User: The target is a DUF2004 domain-containing protein from Flavobacterium, possibly just one domain of it.

Target sequence: MHKTTFLFFWLLLQVQAQSGLPLVKGFEKADFTHPDQQEYQRSWVVNQRSIVLDIYFDNPQTNAEELQQINAFIAQIDTWDNQFCQQFKTDIQSGTKNMVRDYFEFHSELINGKSDQFLKMTRLKRIGIFPNSPEYYAVFDYSLDPEQTDYLLVITVDKNGKILSITIES

Starting nanobody, numbered sequentially along the chain: QVQLVETGGGLVQPGGSLKLSCAASGSLASFLIVGWYRQAPGKQRELVATMFADKVIRSEDSVKGRFTISRDNAKNTVYLQMNSLKPEDTAVYYCNAERFKGGYREYWGQGTQVTVSS

Modelled complex:
């Protein structure tokens, strides 16, 4: 299984029962052009910034229930981005070792050791959604500055946006 | 399955020095974060020093200037150079390594005893 952290290719999902069911927001039937395609990608706006939204299905065909869940999840992304950035603030101030503080301290020269600068510069770059996963549902990839670091701060969540883990990836 | 094995502990007089080694059974280069922890009798395990890649990012205040963490990926070994040892440094010292690529994994060594006593 090839990886970069997540596969960022193409569009699309099949939406077979569209006539009575909601589409995935921002995707249309034309975006679902190949029935054996498992990975779908689109530019997406979160809190007024463009990111990559990637959806990866275990099986090429999907159903209305999966699409409804994806739409419900997507509707909350702006809120969760705000909450995760607040979590970064809390974690930097923690006395306990954690991934956010380690990421912050490793990059301290880029931000003159200032947590407010870190919080201002660190941005969501990509969300990967795994609709068929029984445990984790999505990953949120944050970067301090993709031109100066290859390391990402990655938040894994369940379908309700509950944080399951925060990790560092490259 | 990676194993970490600490060596270099022992009995030393106050003011003395020791160098701890932590040998990894696999490629140390795959571990982005490495560190040393210690646990004195009756106390909780506490962080001594941490490296992110090849950069030291944290040292406990009581050991700053006296203890130095380093890593040699070619030898698959993490080190802790301990100088100006004090009785309060007496503890079991543990090596820790964290790998992120390919799924998060955390590994601990079995510990090595350091005793600072006259």
């Amino acid at each position: 299984m090839h990886k970069t952290t997540f596969l960022f290719f193409w569009l699309l999902l099949q939406v077979q029962a569209q006539s009575g069911l909601p589409l995935v927001k921002g995707f249309e039937k034309a975006d679902f052009t190949h029935p054996d395609q498992q990975e779908y990608q689109r530019s997406w706006v979160v809190n007024q910034r463009s990111i990559v939204l990637d959806i990866y299905f275990d099986n090429p065909q999907t159903n209305a229930e999966e699409l409804q869940q994806i739409n419900a999840f997507i509707a909350q992304i702006d809120t969760w981005d705000n909450q995760f950035c607040q979590q970064f603030k809390t974690d930097i101030q923690s006395g306990t070792k954690n991934m956010v503080r380690d990421y912050f301290e490793f990059h301290s020269e880029l931000i003159n050791g200032k947590s407010d600068q870190f919080l201002k510069m660190t941005r969501l770059k990509r969300i990967g959604i795994f609709p068929n996963s029984p445990e984790y549902y999505a990953v949120f990839d944050y970067s301090l500055d993709p031109e100066q670091t290859d390391y990402l701060l990655v938040i894994t969540v369940d379908k309700n946006g509950k944080i399951l883990s925060i990790t560092i990836e490259s | 399955q990676v194993q970490l094995v600490e060596t270099g502990g022992g009995l030393v007089q106050p003011g003395g020095s020791l160098k701890l080694s932590c040998a990894a059974s696999g490629s140390l280069a795959s571990f982005l974060i490495v560190g040393w922890y210690r646990q004195a009798p009756g106390k909780q395990r506490e962080l001594v020093a941490t490296m992110f890649a090849d950069k030291v990012i944290r040292s406990e205040d009581s050991v700053k200037g006296r203890f130095t963490i380093s890593r040699d990926n070619a030898k698959n070994t993490v080190y802790l150079q301990m100088n100006s040892l004090k009785p309060e440094d007496t503890a079991v010292y543990y090596c820790n390594a964290e790998r992120f690529k390919g799924g998060y994994r955390e590994y601990w060594g079995q510990g090595t005893q350091v005793t600072v006593s006259s």

Every structure and outcome here is computed, with a score of the modelled interface standing in for an experiment.

What does I57L do?

Reply: I57L is predicted to diminish binding sharply. In the template, the starting nanobody, Ile57 of CDR2 rests against Asp102, Glu105 and Phe106 on a target helix. With leucine, the complex cannot be modelled with confidence. The two side chains are equally large and similarly nonpolar but branch at different carbons, which suggests that shape matters here.

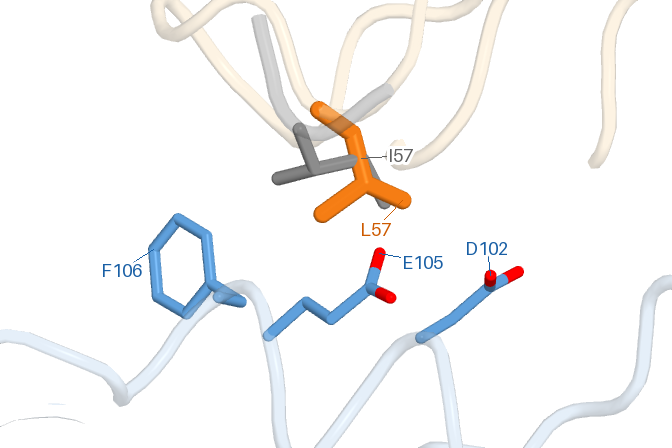
I57L beside target Asp102, Glu105 and Phe106, with the old side chain gray, the new one orange and the target's residues blue. These views use one predicted model apiece and draw its polar contacts as dashes; the discussion ignores those that don't recur across predictions.

User: What about A53G?

Reply: This mutant is far inferior to the template by the score. Ala53, in CDR2, only grazes the target's Phe106 and Tyr151, yet the glycine version has no reliable binding pose. So light a contact hardly explains the loss. Glycine may make the loop too flexible to hold its neighbours in place.

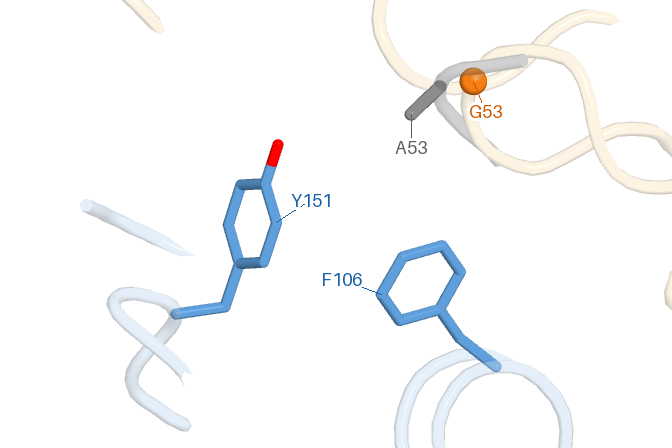
A53G with target Phe106 and Tyr151.

User: How does R58K fare?

Reply: It is expected to reduce affinity greatly. The binder's Arg58, in CDR2, forms a salt bridge with target Asp102 and lies against target Arg101, despite their shared positive charge. Lysine keeps the charge, but the mutant's placement becomes uncertain. In this template, arginine's longer reach or flat tip may be easier to accommodate among those charges.

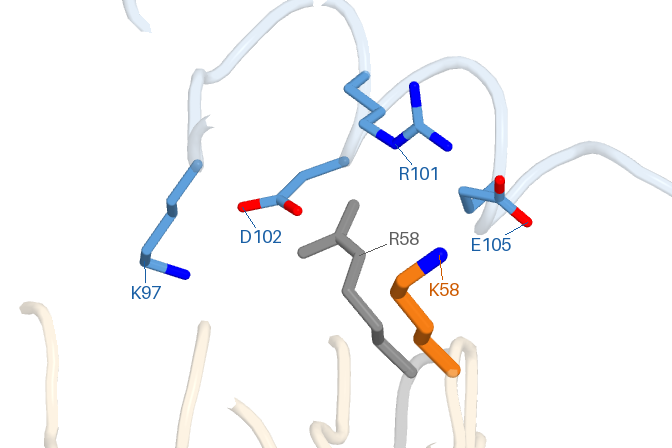
R58K with target Lys97, Arg101, Asp102 and Glu105.

User: And A53I?

Reply: A large drop in binding is predicted. The faint contact that Ala53 makes with target Phe106 and Tyr151 gives way to a complex with no dependable pose. Isoleucine may crowd the site or distort CDR2. Since glycine also does badly, the position seems to suit a small side chain that still restrains the backbone.

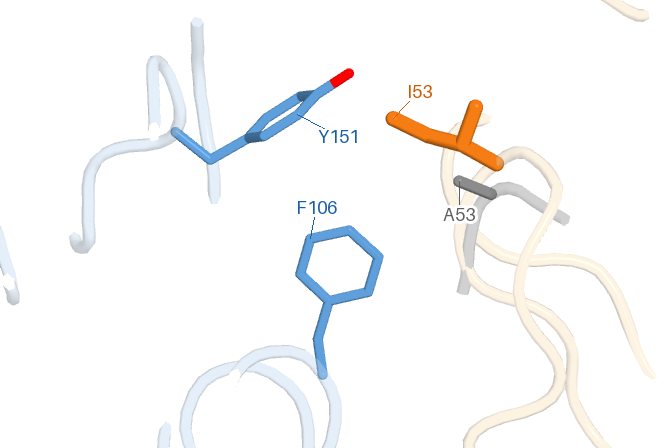
A53I with target Phe106 and Tyr151.

User: What happens with I57R?

Reply: By the score, I57R is much inferior. Arginine might seem a good partner for the target's acidic Asp102 and Glu105, but no convincing arrangement emerges to show such a pairing. Isoleucine's compact fit against those residues and Phe106 is probably worth more than a complementary charge.

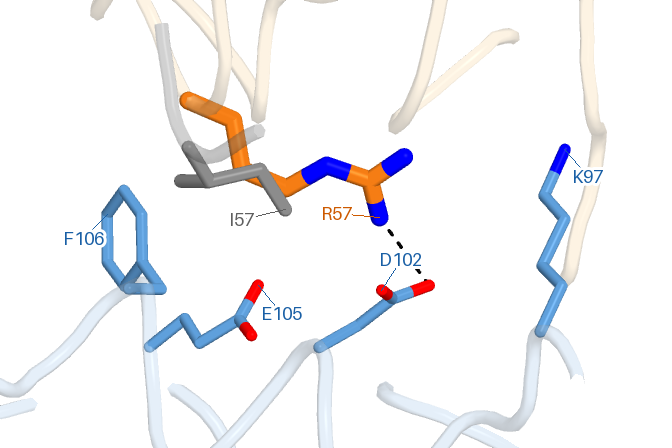
I57R with target Lys97, Asp102, Glu105 and Phe106.

User: What is the effect of K101R?

Reply: K101R is predicted to diminish binding. The binder's Lys101, in CDR3, has no consistent contact with the target, and with arginine the docking is uncertain. The contacts do not explain this result.

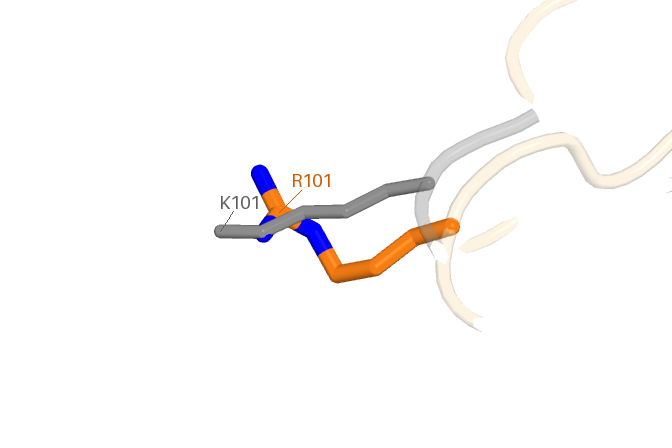
K101R, with no target residue near enough to be drawn.

User: How about F100Y?

Reply: The mutant is inferior by the score. Phe100 in CDR3 lies on a largely nonpolar patch, formed by Met99 of a target helix and Thr167 and Ile168 of a strand. Tyrosine leaves the pose in doubt. Its added hydroxyl needs both room and a hydrogen-bond partner, and the patch may not supply them.

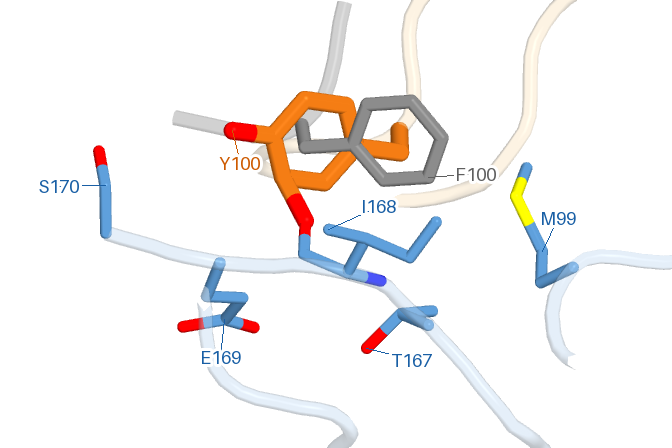
F100Y with target Met99, Thr167, Ile168, Glu169 and Ser170.

User: What does F52M do?

Reply: F52M is predicted to boost binding, and this mutant becomes the template. Phe52, in CDR2, touches target Asp102, Phe106, Tyr151 and Ile168. Methionine keeps the three hydrophobic partners and no longer touches the aspartate. A slim, flexible chain may settle among them more comfortably than a rigid ring.

The binder's Arg58 also loses its salt bridge with Asp102, so that pairing is apparently dispensable in this mutant.

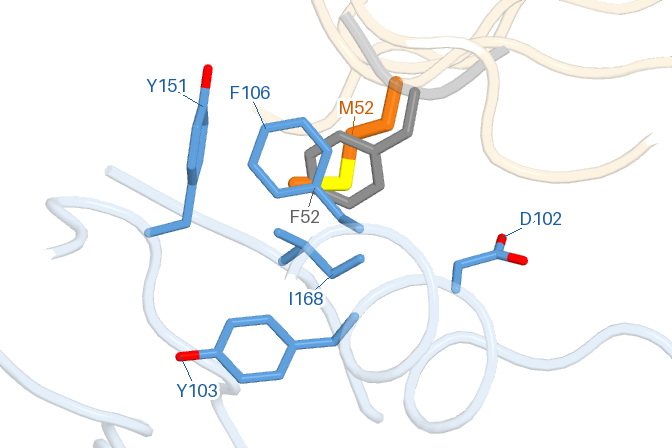
F52M with target Asp102, Tyr103, Phe106, Tyr151 and Ile168.

User: With Met52 in place, what does F100Y do?

Reply: It is again expected to reduce affinity. This time the modelled contacts can be compared: Phe100 touches target Met99, Thr167 and Ile168, while tyrosine keeps Met99 and Ile168 but loses Thr167. The hydroxyl may shift the ring off the threonine. Tyrosine is thus disfavored in both backgrounds.

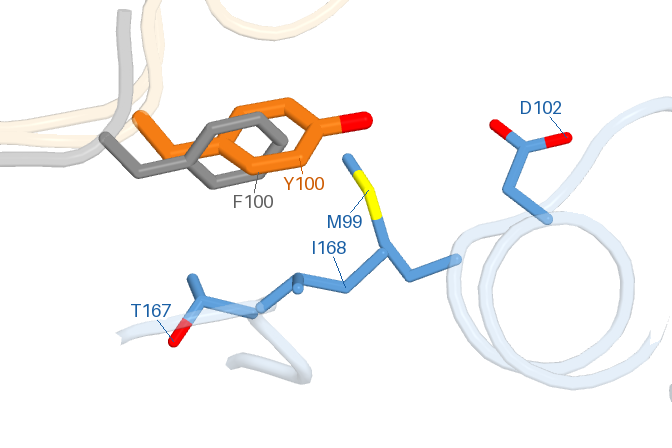
F100Y with target Met99, Asp102, Thr167 and Ile168.

User: What about M52W?

Reply: Predicted binding diminishes steeply. Met52 nestles against the target's Phe106, Tyr151 and Ile168, whereas the tryptophan mutant finds no trustworthy pose. Tryptophan is largely hydrophobic too, so bulk and rigidity are the likelier problems. That fits methionine outperforming phenylalanine here.

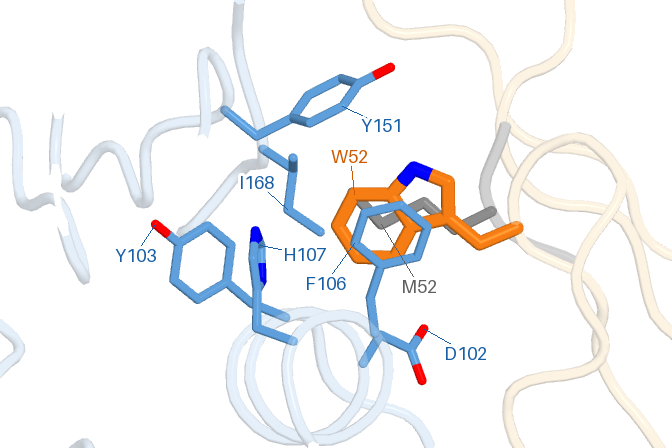
M52W with target Asp102, Tyr103, Phe106, His107, Tyr151 and Ile168.

User: And M52E?

Reply: M52E is far inferior to the template by the score, and its position on the target is unresolved. Glutamate is slender like methionine, but it would put a negative charge among target Phe106, Tyr151 and Ile168, close to the acidic Asp102. The site seems to need a side chain that is nonpolar as well as slim.

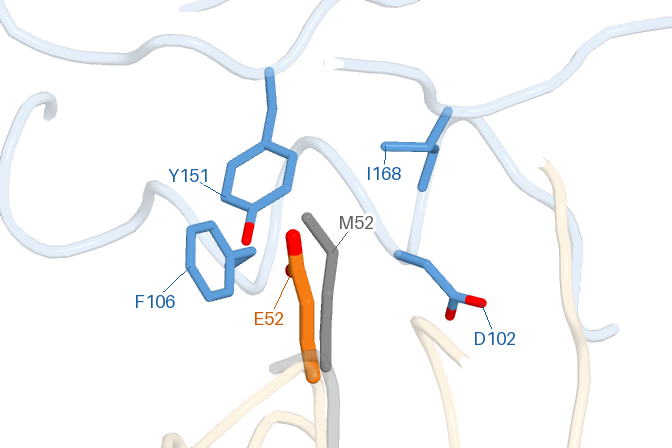
M52E laid onto the earlier design's pose, with target Asp102, Phe106, Tyr151 and Ile168.

User: How does R58M compare?

Reply: It is predicted to leave binding about the same, so the template keeps Arg58. With its salt bridge already gone, that arginine sits near the like charge of target Arg101. Methionine removes this pairing and rests against Arg101, while the binder's Leu47 gains a contact with target Lys97.

These changes bring no clear net benefit, but they suggest that this template needs no positive charge at position 58. Lysine's poor result comes from the Phe52 background, so the two edits are not directly comparable.

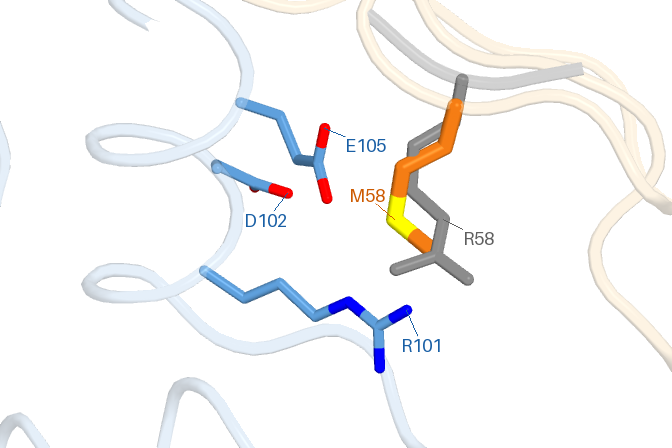
R58M with target Arg101, Asp102 and Glu105.

User: What happens with I57K?

Reply: Affinity is expected to fall a long way. Ile57 still lies against target Asp102, Glu105 and Phe106, and lysine yields no credible pose despite the nearby acids. With leucine and arginine also doing badly, the simplest inference is that this helix surface favors isoleucine's particular shape, branched close to the backbone.

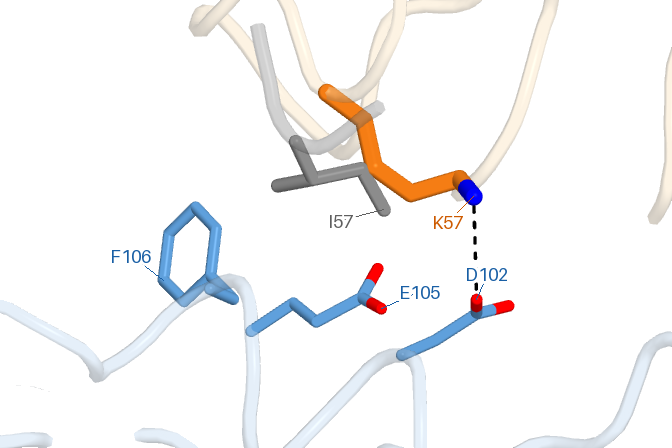
I57K with target Asp102, Glu105 and Phe106.

User: What does T50W do?

Reply: T50W is predicted to diminish binding severely. Thr50 in CDR2 just brushes Lys97, on a target loop. With tryptophan, the two proteins have no well-defined arrangement. A light contact need not mean spare room, and the large ring may collide with the target or with neighbouring binder residues.

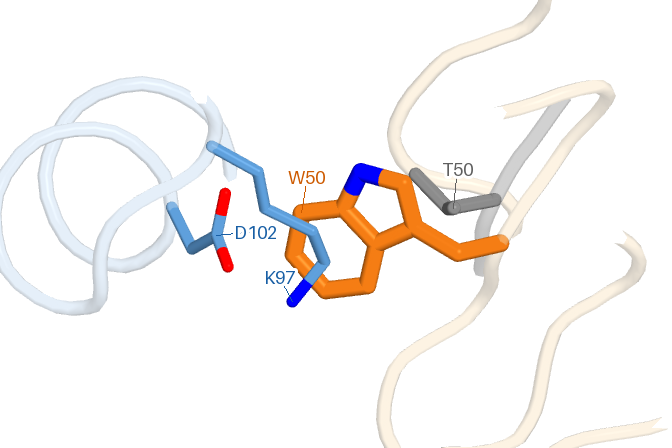
T50W with target Lys97 and Asp102.

User: How does L32M fare?

Reply: It is inferior by the score. Leu32, in CDR1, spans target Tyr151 and Ile168, while methionine touches only Tyr151. Leucine's forked end probably covers both partners better than an unbranched chain can, so the swap to methionine that helps at position 52 does not transfer here.

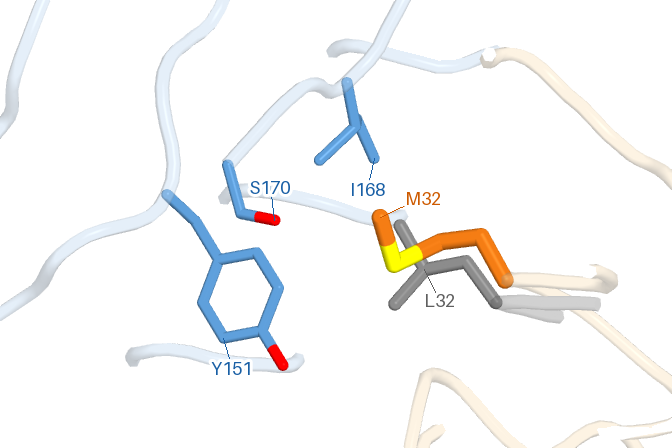
L32M with target Tyr151, Ile168 and Ser170.

User: And F100M?

Reply: F100M is expected to enhance affinity greatly, and it joins Met52 in the template. Phe100 touches target Met99, Thr167 and Ile168, and methionine retains Met99 and Thr167 while giving up Ile168. Elsewhere in this model, the binder's Tyr104 also reaches Thr167, and Thr50 rests on target Lys97.

Contacts alone do not account for so large a gain. A flexible nonpolar chain may let CDR3 seat better than either aromatic ring does. Thr167 could matter, since methionine keeps that contact and tyrosine loses it.

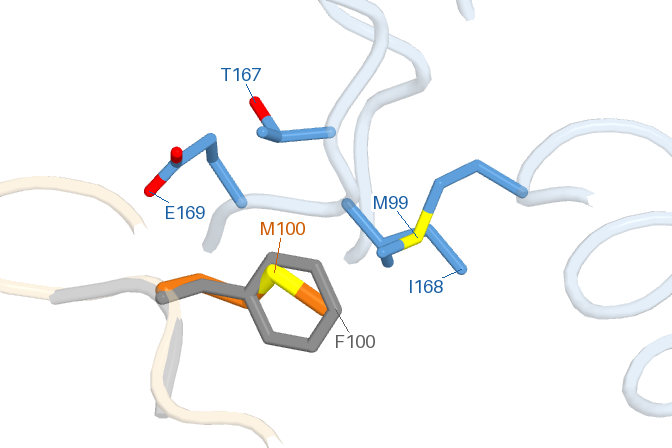
F100M with target Met99, Thr167, Ile168 and Glu169.

User: Which design is best overall?

Reply: The F52M/F100M mutant, which is far superior to the starting nanobody by the score and has a confidently modelled interface.

Its sequence is: QVQLVETGGGLVQPGGSLKLSCAASGSLASFLIVGWYRQAPGKQRELVATMMADKVIRSEDSVKGRFTISRDNAKNTVYLQMNSLKPEDTAVYYCNAERMKGGYREYWGQGTQVTVSS

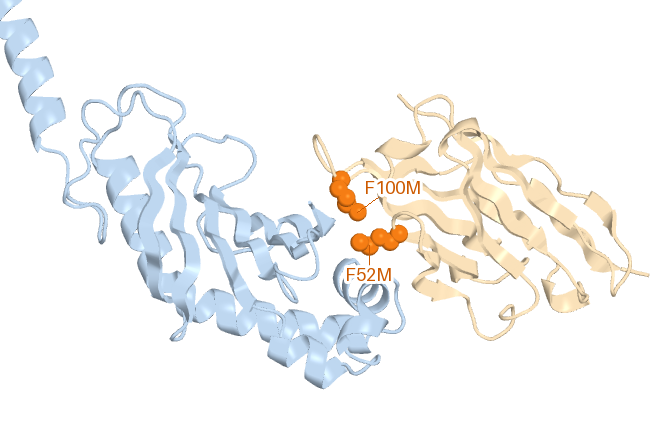
The whole final complex, with the target pale blue, the binder pale orange and the changed side chains, Met52 and Met100, as orange spheres.

User: What does this target want from a binder?

Reply: The predictions favor closely fitted nonpolar side chains on the surface where the target's helical Met99 and Phe106 adjoin Tyr151, Thr167 and Ile168. Slim, flexible methionine is preferred at binder position 52, against Phe106, Tyr151 and Ile168, and at position 100, against Met99 and Thr167. Branched side chains are preferred at two other sites: Leu32 across Tyr151 and Ile168, and Ile57 along the helix at Asp102, Glu105 and Phe106.

Several binder residues support the modelled interface but are never varied, so their ideal chemistry is unknown. Lys55 hydrogen-bonds to the backbone of target Phe106, Glu98 forms a salt bridge with Lys97, Ile33 touches Asp102, and Tyr104 lies on Met99 and Thr167. Binder position 58 accepts arginine or methionine once Met52 is present.

The predictions argue against bulk at binder positions 50, 52 and 53, glycine at 53, a negative charge at 52, leucine or a positive charge at 57, methionine at 32 and tyrosine at 100. They also disfavor lysine at 58 and arginine at 101 in the starting background. Here they reward the fit of a side chain more than its size or its number of neighbours.